Mutations at the interface between an antibody Fv and an ASCH domain protein

Target, an ASCH domain-containing protein from Bacillaceae: MEHTMRLNETPFYSMKSGRKKVEVRLNDEKRRRVKVGDTITFTKIPEGNETLTVEVISLKQYSSFKEMYENIPASDFDAVGSSIGEMVEQTYQIYSPEKEKEWGTLAIIIRLMDGKSHKY

Starting antibody Fv: VH: QVQLQQSGPRLVRPSQTLSLTCAISGDSVSGYIYIYSWIRQSPSRGLEWLGRTVPFEDGANDYAVSVKSRITVNPDTSRNQFTLQLNSVTPEDTALYYCARTVADYGKPIGHFDYWGQGTLVTVSS VL: QSALTQPASVSGSPGQSITISCTGTSSDIGRGDYVSWYQQHPDKAPKVLLYEVSKRPSGVSSRFSGSKSGNTASLTISGLQAEDQADYHCSSRDSLSRTVFGGGTKLTVL

This is the structural model for those sequences.
């Protein structure tokens, strides 16, 4: 099954280069439809003119972002040099602690389909 | 040079819905995360953050406890704008309303409001 | 009922230094380095002066400096000028990563 999601430029190019191997999301209703073997096409925002397609190779649920970051190497997020506390606080700029408690978190482990992005 | 341009009615009757729009124009700096908020200001309360929207992730919106039951902030990425809807208003909702942009970076805890709309004075009265 | 406490007013003479305090709790100012300061002239939107406690955006005078100790942040304005007469607002983030503001301080330059 194919899914579509959006990424900001920095994580988009980190994923394109192979440095970022794990995408971080709330485990909300949309993410709960993602299964191992599915594909995700990410659109780079704000431009919307470049995409990247990955295969989902593993899914890991955690009750909190802190637990996720304790259990997956920082290098897989392209976050070498950041403390777990810094990573959690950065994530809370996007996903509130209330949403974390309501939905939990999802680590989506990915593999590039061909290592290229597509521009329109 | 980024500009946030606000629009919407300046007079709203009690029990109705206050609706404002913030249109975003100008060049964004590559590599940052931009988050958009509504903030209001009154003599009795000063500046009060109401809520935010995250354009890349519709489910990530968050709202102040004081208005959480009545507020919706909706992005419209196709028009490069976002809206405030505040339901069931009372005269206590009379304020100068601002939209504002937060800059965030995955590697840094940057969370200040770098650009603000011009402000819209909304009066709630019969 | 501002989450952060600022003095209502402060005054100083041209050339002097003044300090505006912003006091919160261990759940906001004391939790991290998310303190920002905004200057607001009459009939204008706020403008950021400082972020991350002490960092200045490009174009902001080095006369503006910031610090934090425990649950109290401070804005210091050195070499006061007439154009510094304005309202000053502090902000931080609470434990739910929501923005909170101080009540504002009116600075008068005498």
């Amino acid at each position: 099954m194919e899914h579509t999601m959006r990424l900001n430029e920095t994580p988009f190019y980190s994923m394109k280069s192979g440095r970022k191997k794990v995408e971080v999301r709330l485990n909300d209703e949309k993410r709960r439809r993602v299964k191992v073997g599915d594909t995700i096409t990410f659109t780079k925002i704000p431009e919307g003119n470049e995409t990247l397609t990955v295969e989902v190779i593993s899914l890991k649920q955690y009750s909190s972002f802190k637990e996720m970051y304790e259990n997956i190497p920082a290098s897989d997020f392209d976050a070498v040099g950041s403390s777990i506390g810094e990573m959690v606080e950065q994530t809370y700029q996007i996903y509130s602690p209330e949403k974390e408690k309501e939905w939990g978190t999802l680590a989506i482990i990915i593999r590039l389909m061909d290592g290229k992005s597509h521009k329109y | 040079q980024v500009q946030l341009q606000q629009s919407g009615p300046r007079l709203v009757r009690p029990s109705q819905t206050l609706s404002l729009t913030c249109a975003i124009s100008g060049d964004s700096v590559s590599g940052y995360i931009y988050i958009y908020s509504w903030i209001r200001q009154s003599p009795s309360r000063g500046l009060e953050w109401l809520g935010r929207t995250v354009p890349f992730e519709d489910g990530a919106n968050d709202y102040a406890v004081s208005v959480k039951s009545r507020i919706t902030v909706n992005p419209d990425t196709s028009r490069n704008q976002f809206t405030l809807q505040l339901n069931s208003v009372t005269p206590e909702d009379t304020a100068l309303y601002y939209c504002a942009r937060t800059v965030a970076d995955y590697g840094k805890p940057i969370g200040h409001f770098d650009y603000w709309g011009q402000g819209t004075l909304v009066t709630v009265s019969s | 009922q501002s989450a952060l406490t600022q003095p209502a007013s402060v005054s100083g003479s041209p050339g002097q230094s003044i300090t505006i305090s912003c006091t919160g709790t261990s759940s906001d100012i004391g939790r991290g380095d998310y303190v920002s300061w905004y200057q607001q002239h009459p009939d204008k939107a706020p403008k950021v002066l400082l972020y991350e406690v002490s960092k200045r955006p490009s174009g902001v005078s080095s006369r503006f400096s910031g610090s934090k100790s425990g649950n109290t942040a401070s804005l210091t304005i050195s070499g006061l000028q007439a154009e510094d007469q304005a309202d000053y607002h502090c902000s931080s983030r609470d434990s739910l990563s929501r923005t909170v503001f101080g009540g504002g301080t009116k600075l008068t330059v005498l």

Binder residues carry the prefix H: (heavy chain) or L: (light chain), and target residues have none. Numbering is sequential along each chain. All structures and binding outcomes described here are computed predictions, and none is a measurement.

The site combines a basic patch at Arg25 and Arg31, beside acidic Asp28, with nonpolar surface at Ile45, Ile94 and Tyr95 and polar groups along the largely helical stretch from Glu89 to Lys99. In the starting design, CDR-H2 covers the basic patch and the nonpolar surface, while the light chain meets Glu89, Tyr92, Gln93 and Glu98. Each design is built on and compared with the current lead, initially the starting Fv.

Design 1. L:L96N gives a better predicted binder and is carried forward. In CDR-L3, L:Leu96 only grazes Ser96, Pro97 and Glu98, whereas L:Asn96 hydrogen bonds to the Glu98 backbone. The amide appears to turn a loose contact into a specific one, outweighing the loss of L:Arg93 packing against Gln93.

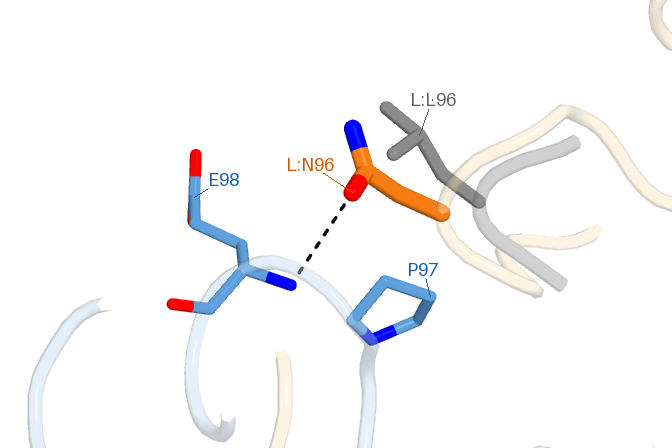
L:L96N beside Pro97 and Glu98, with the old side chain in gray, the new one in orange and target residues in blue. These views use one predicted model apiece and draw its polar contacts as dashes; only those that persist from model to model count as bonds in the text.

Design 2. L:R98Y leaves predicted binding about the same and is not kept. This CDR-L3 position trades a salt bridge with Glu98 for a hydrogen bond to it and packing against Ser96. Among other adjustments, H:Asp62 gains a salt bridge with Lys99, while H:Gly59 loses its backbone hydrogen bond to that residue. The gains and losses plausibly cancel.

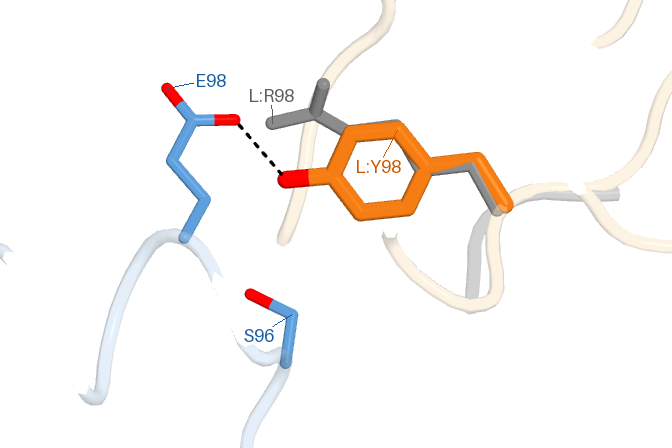
L:R98Y with target residues Ser96 and Glu98.

Design 3. With H:G31N, predicted binding is far weaker, and the current lead stands. H:Gly31 in CDR-H1 hydrogen bonds through its backbone to Thr10. The mutant cannot be placed reliably on the target, so its contacts are unknown. Glycine may allow a close approach or a loop shape that asparagine disturbs.

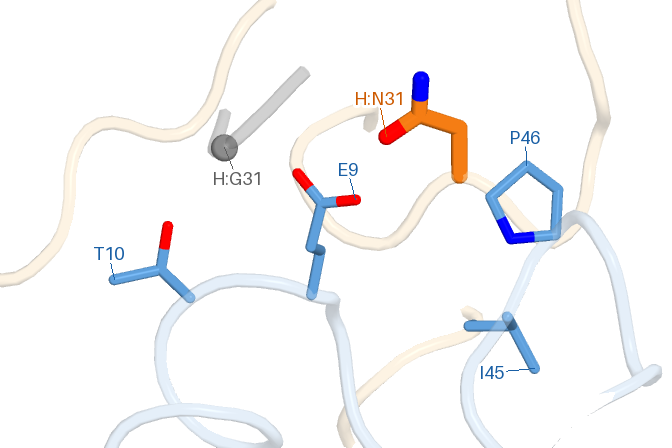
H:G31N overlaid on the earlier pose, near Glu9, Thr10, Ile45 and Pro46.

Design 4. H:P55E yields a poorer predicted binder and is dropped. This CDR-H2 residue keeps its backbone hydrogen bond to Arg6 and adds packing against Ile45, so the contacts do not explain the decline. Proline may help hold the loop in shape, and a carboxylate may be an unfavorable neighbor for nonpolar Ile45.

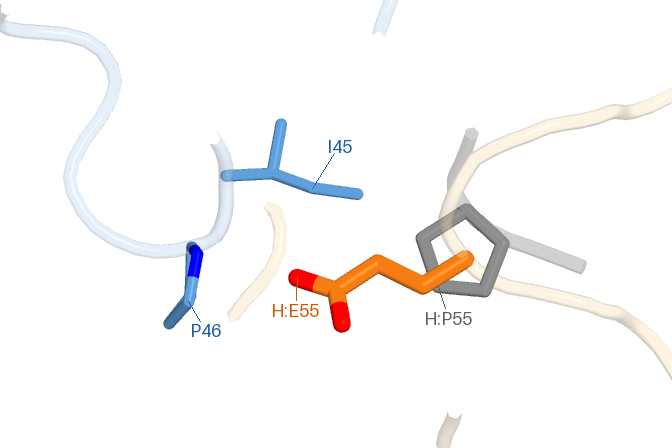
H:P55E next to Ile45 and Pro46.

Design 5. L:S97I makes little difference to predicted binding, and serine stays. L:Ser97 in CDR-L3 rests against Tyr92 and hydrogen bonds to its backbone. Isoleucine lacks the hydroxyl but spreads across Tyr92, Gln93 and Ser96. The wider packing may just offset that lost bond and two other losses, the H:Gly31 bond to Thr10 and the L:Arg31 salt bridge with Glu89.

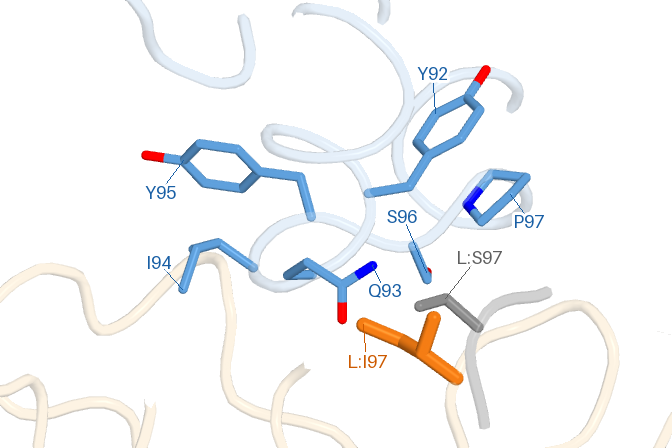
L:S97I along the target segment from Tyr92 to Pro97.

Design 6. Predicted binding is stronger with H:G59S + H:D105A, and both mutations join the current lead. H:Ser59 in CDR-H2 keeps the backbone hydrogen bond to Lys99 and adds packing and a hydrogen bond with Asp28. In CDR-H3, H:Asp105 only brushes Gln90, and H:Ala105 only brushes Gln93. The H:Gly31 bond to Thr10 is lost. A small hydroxyl suits the charged surface around Asp28, but removing the CDR-H3 charge could also help, and the two effects cannot be separated.

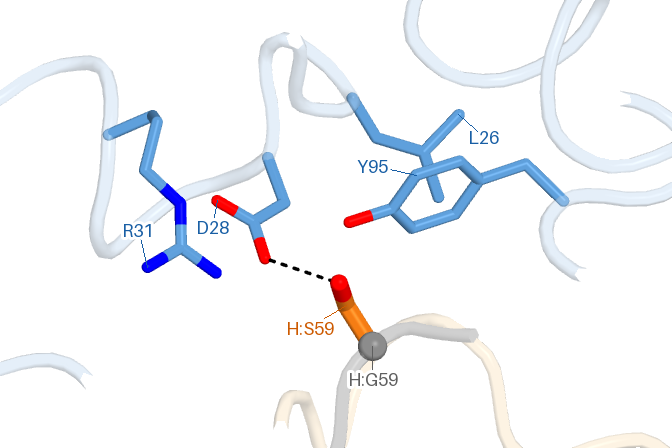
H:G59S among Leu26, Asp28, Arg31 and Tyr95.

Design 7. L:N96F weakens predicted binding, so asparagine is retained. The hydrogen bond to the Glu98 backbone disappears, and L:Phe96 makes only glancing contact with Ser96, Pro97 and Glu98, much like the original leucine. This supports the inference that the position needs a polar group more than hydrophobic bulk.

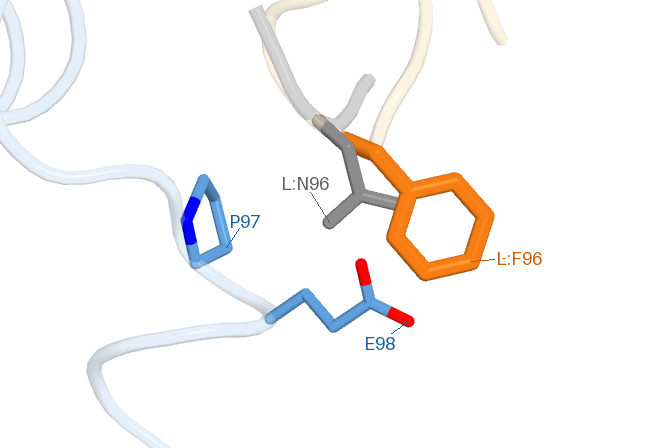
L:N96F beside Pro97 and Glu98.

Design 8. The H:F56N + H:S59K mutant is a poorer predicted binder and is set aside. H:Phe56 in CDR-H2 nestles against Arg6, Asn8, Ile45 and Ile94, whereas the smaller, polar H:Asn56 scarcely reaches Arg6 and Ile45. H:Lys59 keeps the backbone bond to Lys99 but, despite its complementary charge, loses the contacts with Asp28. The H:Pro55 bond to Arg6 also goes, while H:Gly31 gains bonds to Glu9 and Thr10. Lost aromatic packing is a plausible cost, although either mutation could be responsible.

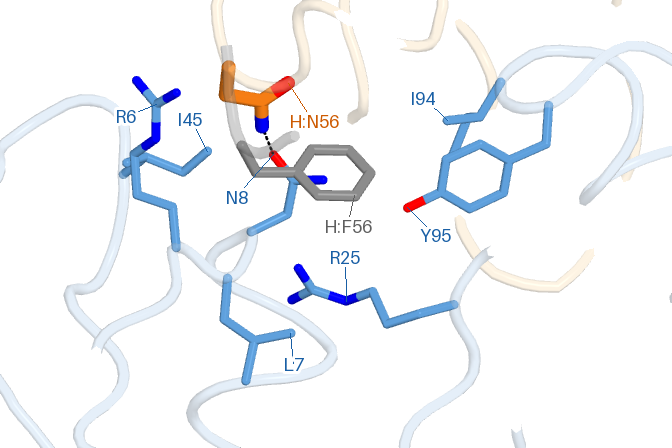
H:F56N with Arg6, Leu7, Asn8, Arg25, Ile45, Ile94 and Tyr95.

Design 9. For H:A60L + L:S97V, predicted binding is weaker, and neither mutation is kept. H:Leu60 in CDR-H2 contacts Ile94 and Tyr95, as alanine already does. L:Val97 gives up the hydrogen bond to the Tyr92 backbone and lies against Ser96. The binder shifts, bringing H:Tyr32 onto Pro46 but breaking the bonds from H:Ser30 to Glu9 and from H:Pro55 to Arg6. Extra bulk at H:60, the missing hydroxyl at L:97, or both may drive this movement.

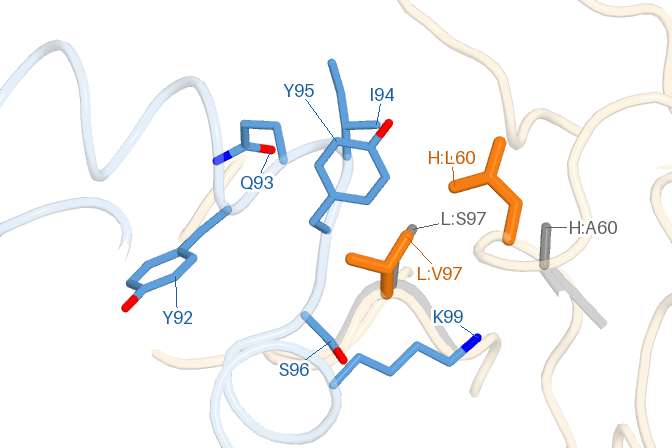
H:A60L + L:S97V near Tyr92 through Ser96 and Lys99, with the earlier binder overlaid on the new pose.

Design 10. L:R31K produces a comparable predicted binder, leaving the current lead in place. L:Arg31 in CDR-L1 forms a salt bridge with Glu89, while the shorter L:Lys31 finds no lasting partner. Packing elsewhere shows both gains and losses. The salt bridge seems dispensable, consistent with its loss in design 5.

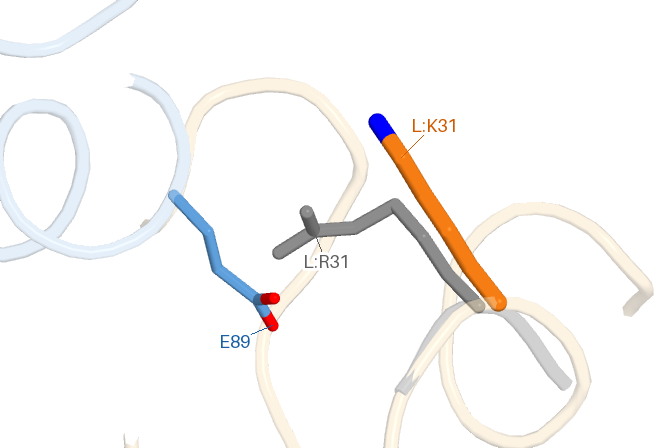
L:R31K and target residue Glu89.

Design 11. H:A60D results in weaker predicted binding, and alanine remains. Both side chains lie against Ile94 and Tyr95, but aspartate probably pays a penalty for shedding water on this nonpolar surface. Although CDR-H1 gains contacts, H:Pro55 loses its bond to Arg6 and H:Phe56 its packing with Asn8. The same two losses occur in design 9, suggesting that larger residues at H:60 disturb the seating of CDR-H2.

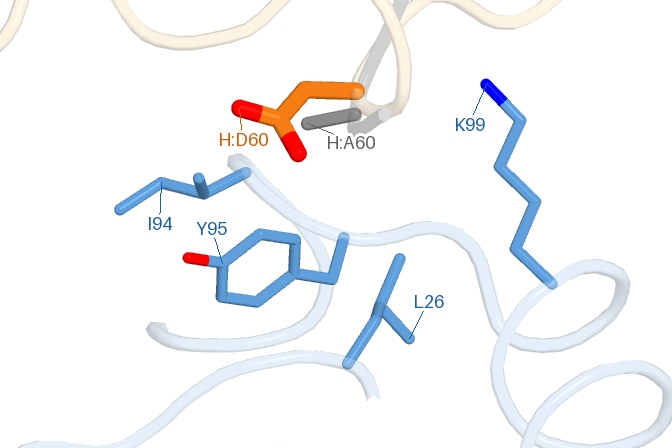
H:A60D among Leu26, Ile94, Tyr95 and Lys99.

Design 12. The H:E57K mutant is a far poorer predicted binder and is discarded. H:Glu57 in CDR-H2 forms salt bridges with Arg25 and Arg31 and leans on Tyr95, although it also sits near the like-charged Asp28. With lysine, no dependable model of the complex emerges. The charge reversal presumably replaces attraction to both arginines with repulsion.

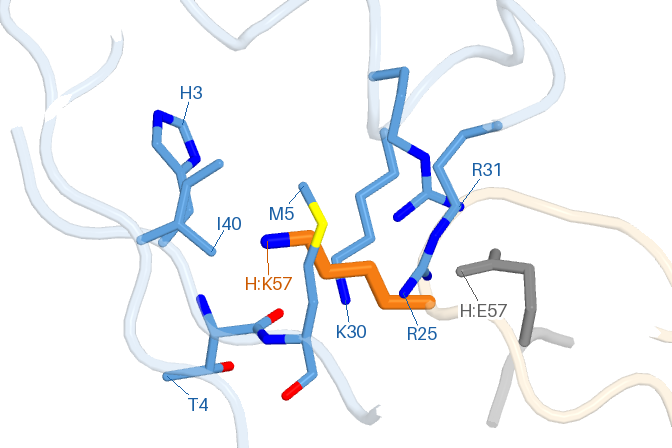
H:E57K overlaid on the earlier pose, with His3, Thr4, Met5, Arg25, Lys30, Arg31 and Ile40.

Design 13. Predicted binding is weaker with L:N96W, which is not adopted. L:Trp96 does pack against Pro97 and Glu98, but the hydrogen bond to the Glu98 backbone is absent. Leucine, phenylalanine and tryptophan all lack this bond and all trail asparagine, suggesting that nonpolar surface cannot replace it.

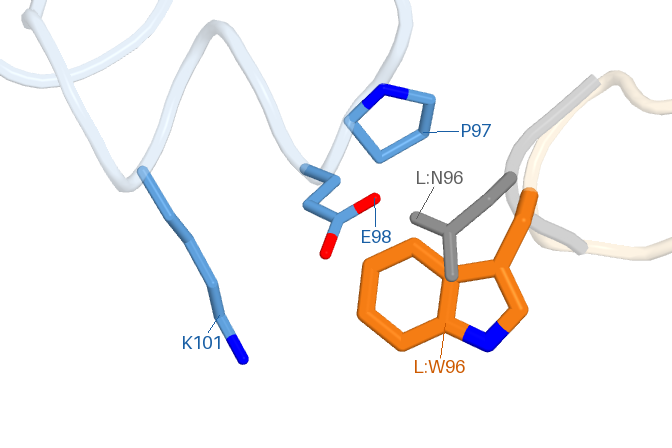
L:N96W beside Pro97, Glu98 and Lys101.

Design 14. H:E57D gives a far better predicted binder and becomes the current lead. H:Asp57 keeps both salt bridges and the Tyr95 packing, adds packing against Arg25 and a hydrogen bond to Tyr95, and no longer lies close to Asp28. Nearby, H:Ser59 switches its hydrogen bond from Asp28 to Arg31 and H:Phe56 trades contact with Asn8 for Arg25, while H:Asp58 loses a salt bridge with Arg6. Shortening the side chain by one methylene appears to fit the carboxylate more closely to the basic patch while easing repulsion.

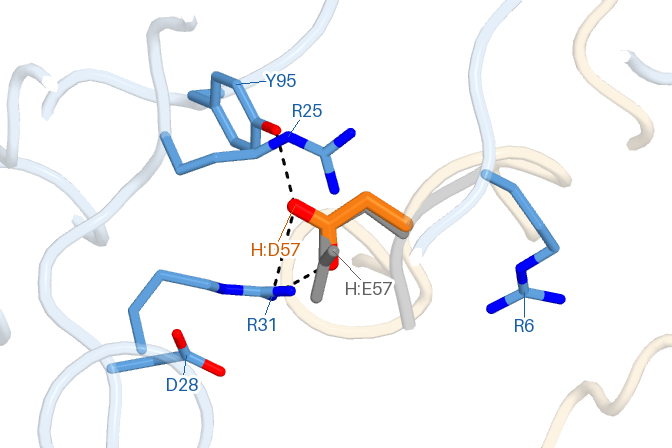
H:E57D with Arg6, Arg25, Asp28, Arg31 and Tyr95.

Design 14 is the best overall. It carries H:E57D + H:G59S + H:D105A + L:L96N, its interface is modelled with confidence, and its predicted binding is far stronger than that of the starting Fv.

Final sequence: VH: QVQLQQSGPRLVRPSQTLSLTCAISGDSVSGYIYIYSWIRQSPSRGLEWLGRTVPFDDSANDYAVSVKSRITVNPDTSRNQFTLQLNSVTPEDTALYYCARTVAAYGKPIGHFDYWGQGTLVTVSS VL: QSALTQPASVSGSPGQSITISCTGTSSDIGRGDYVSWYQQHPDKAPKVLLYEVSKRPSGVSSRFSGSKSGNTASLTISGLQAEDQADYHCSSRDSNSRTVFGGGTKLTVL

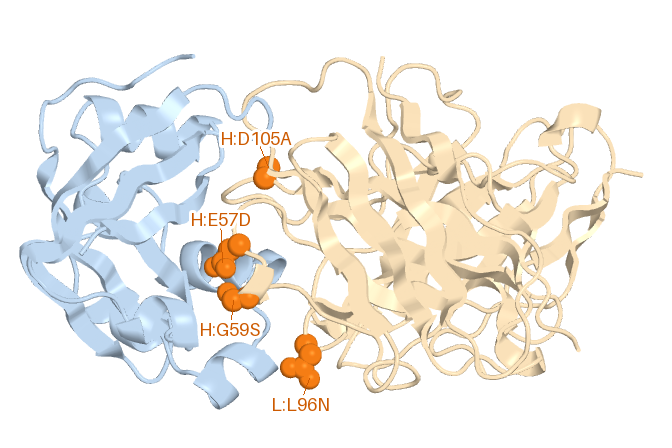
The whole final complex, with the target in pale blue, the binder in pale orange and side chains that differ from the start as orange spheres.

Against this target, the predictions favor an interface centered on CDR-H2. The clearest preference is for an acid at H:57 facing Arg25 and Arg31, with aspartate well ahead of glutamate. Around it, they favor proline at H:55 and a small, uncharged alanine at H:60 against Ile94 and Tyr95. An aromatic ring at H:56 against Ile45 and Ile94, and a small hydroxyl at H:59, also appear suitable, though that evidence comes from paired mutations. On the light chain, the preferred residue at L:96 is a compact amide that reaches the Glu98 backbone, while L:31, L:97 and L:98 each tolerate the single replacement tried. The predictions argue most strongly against a positive charge at H:57 or giving up glycine for asparagine at H:31, and also against acids at H:55 or H:60 and bulky hydrophobic residues at L:96.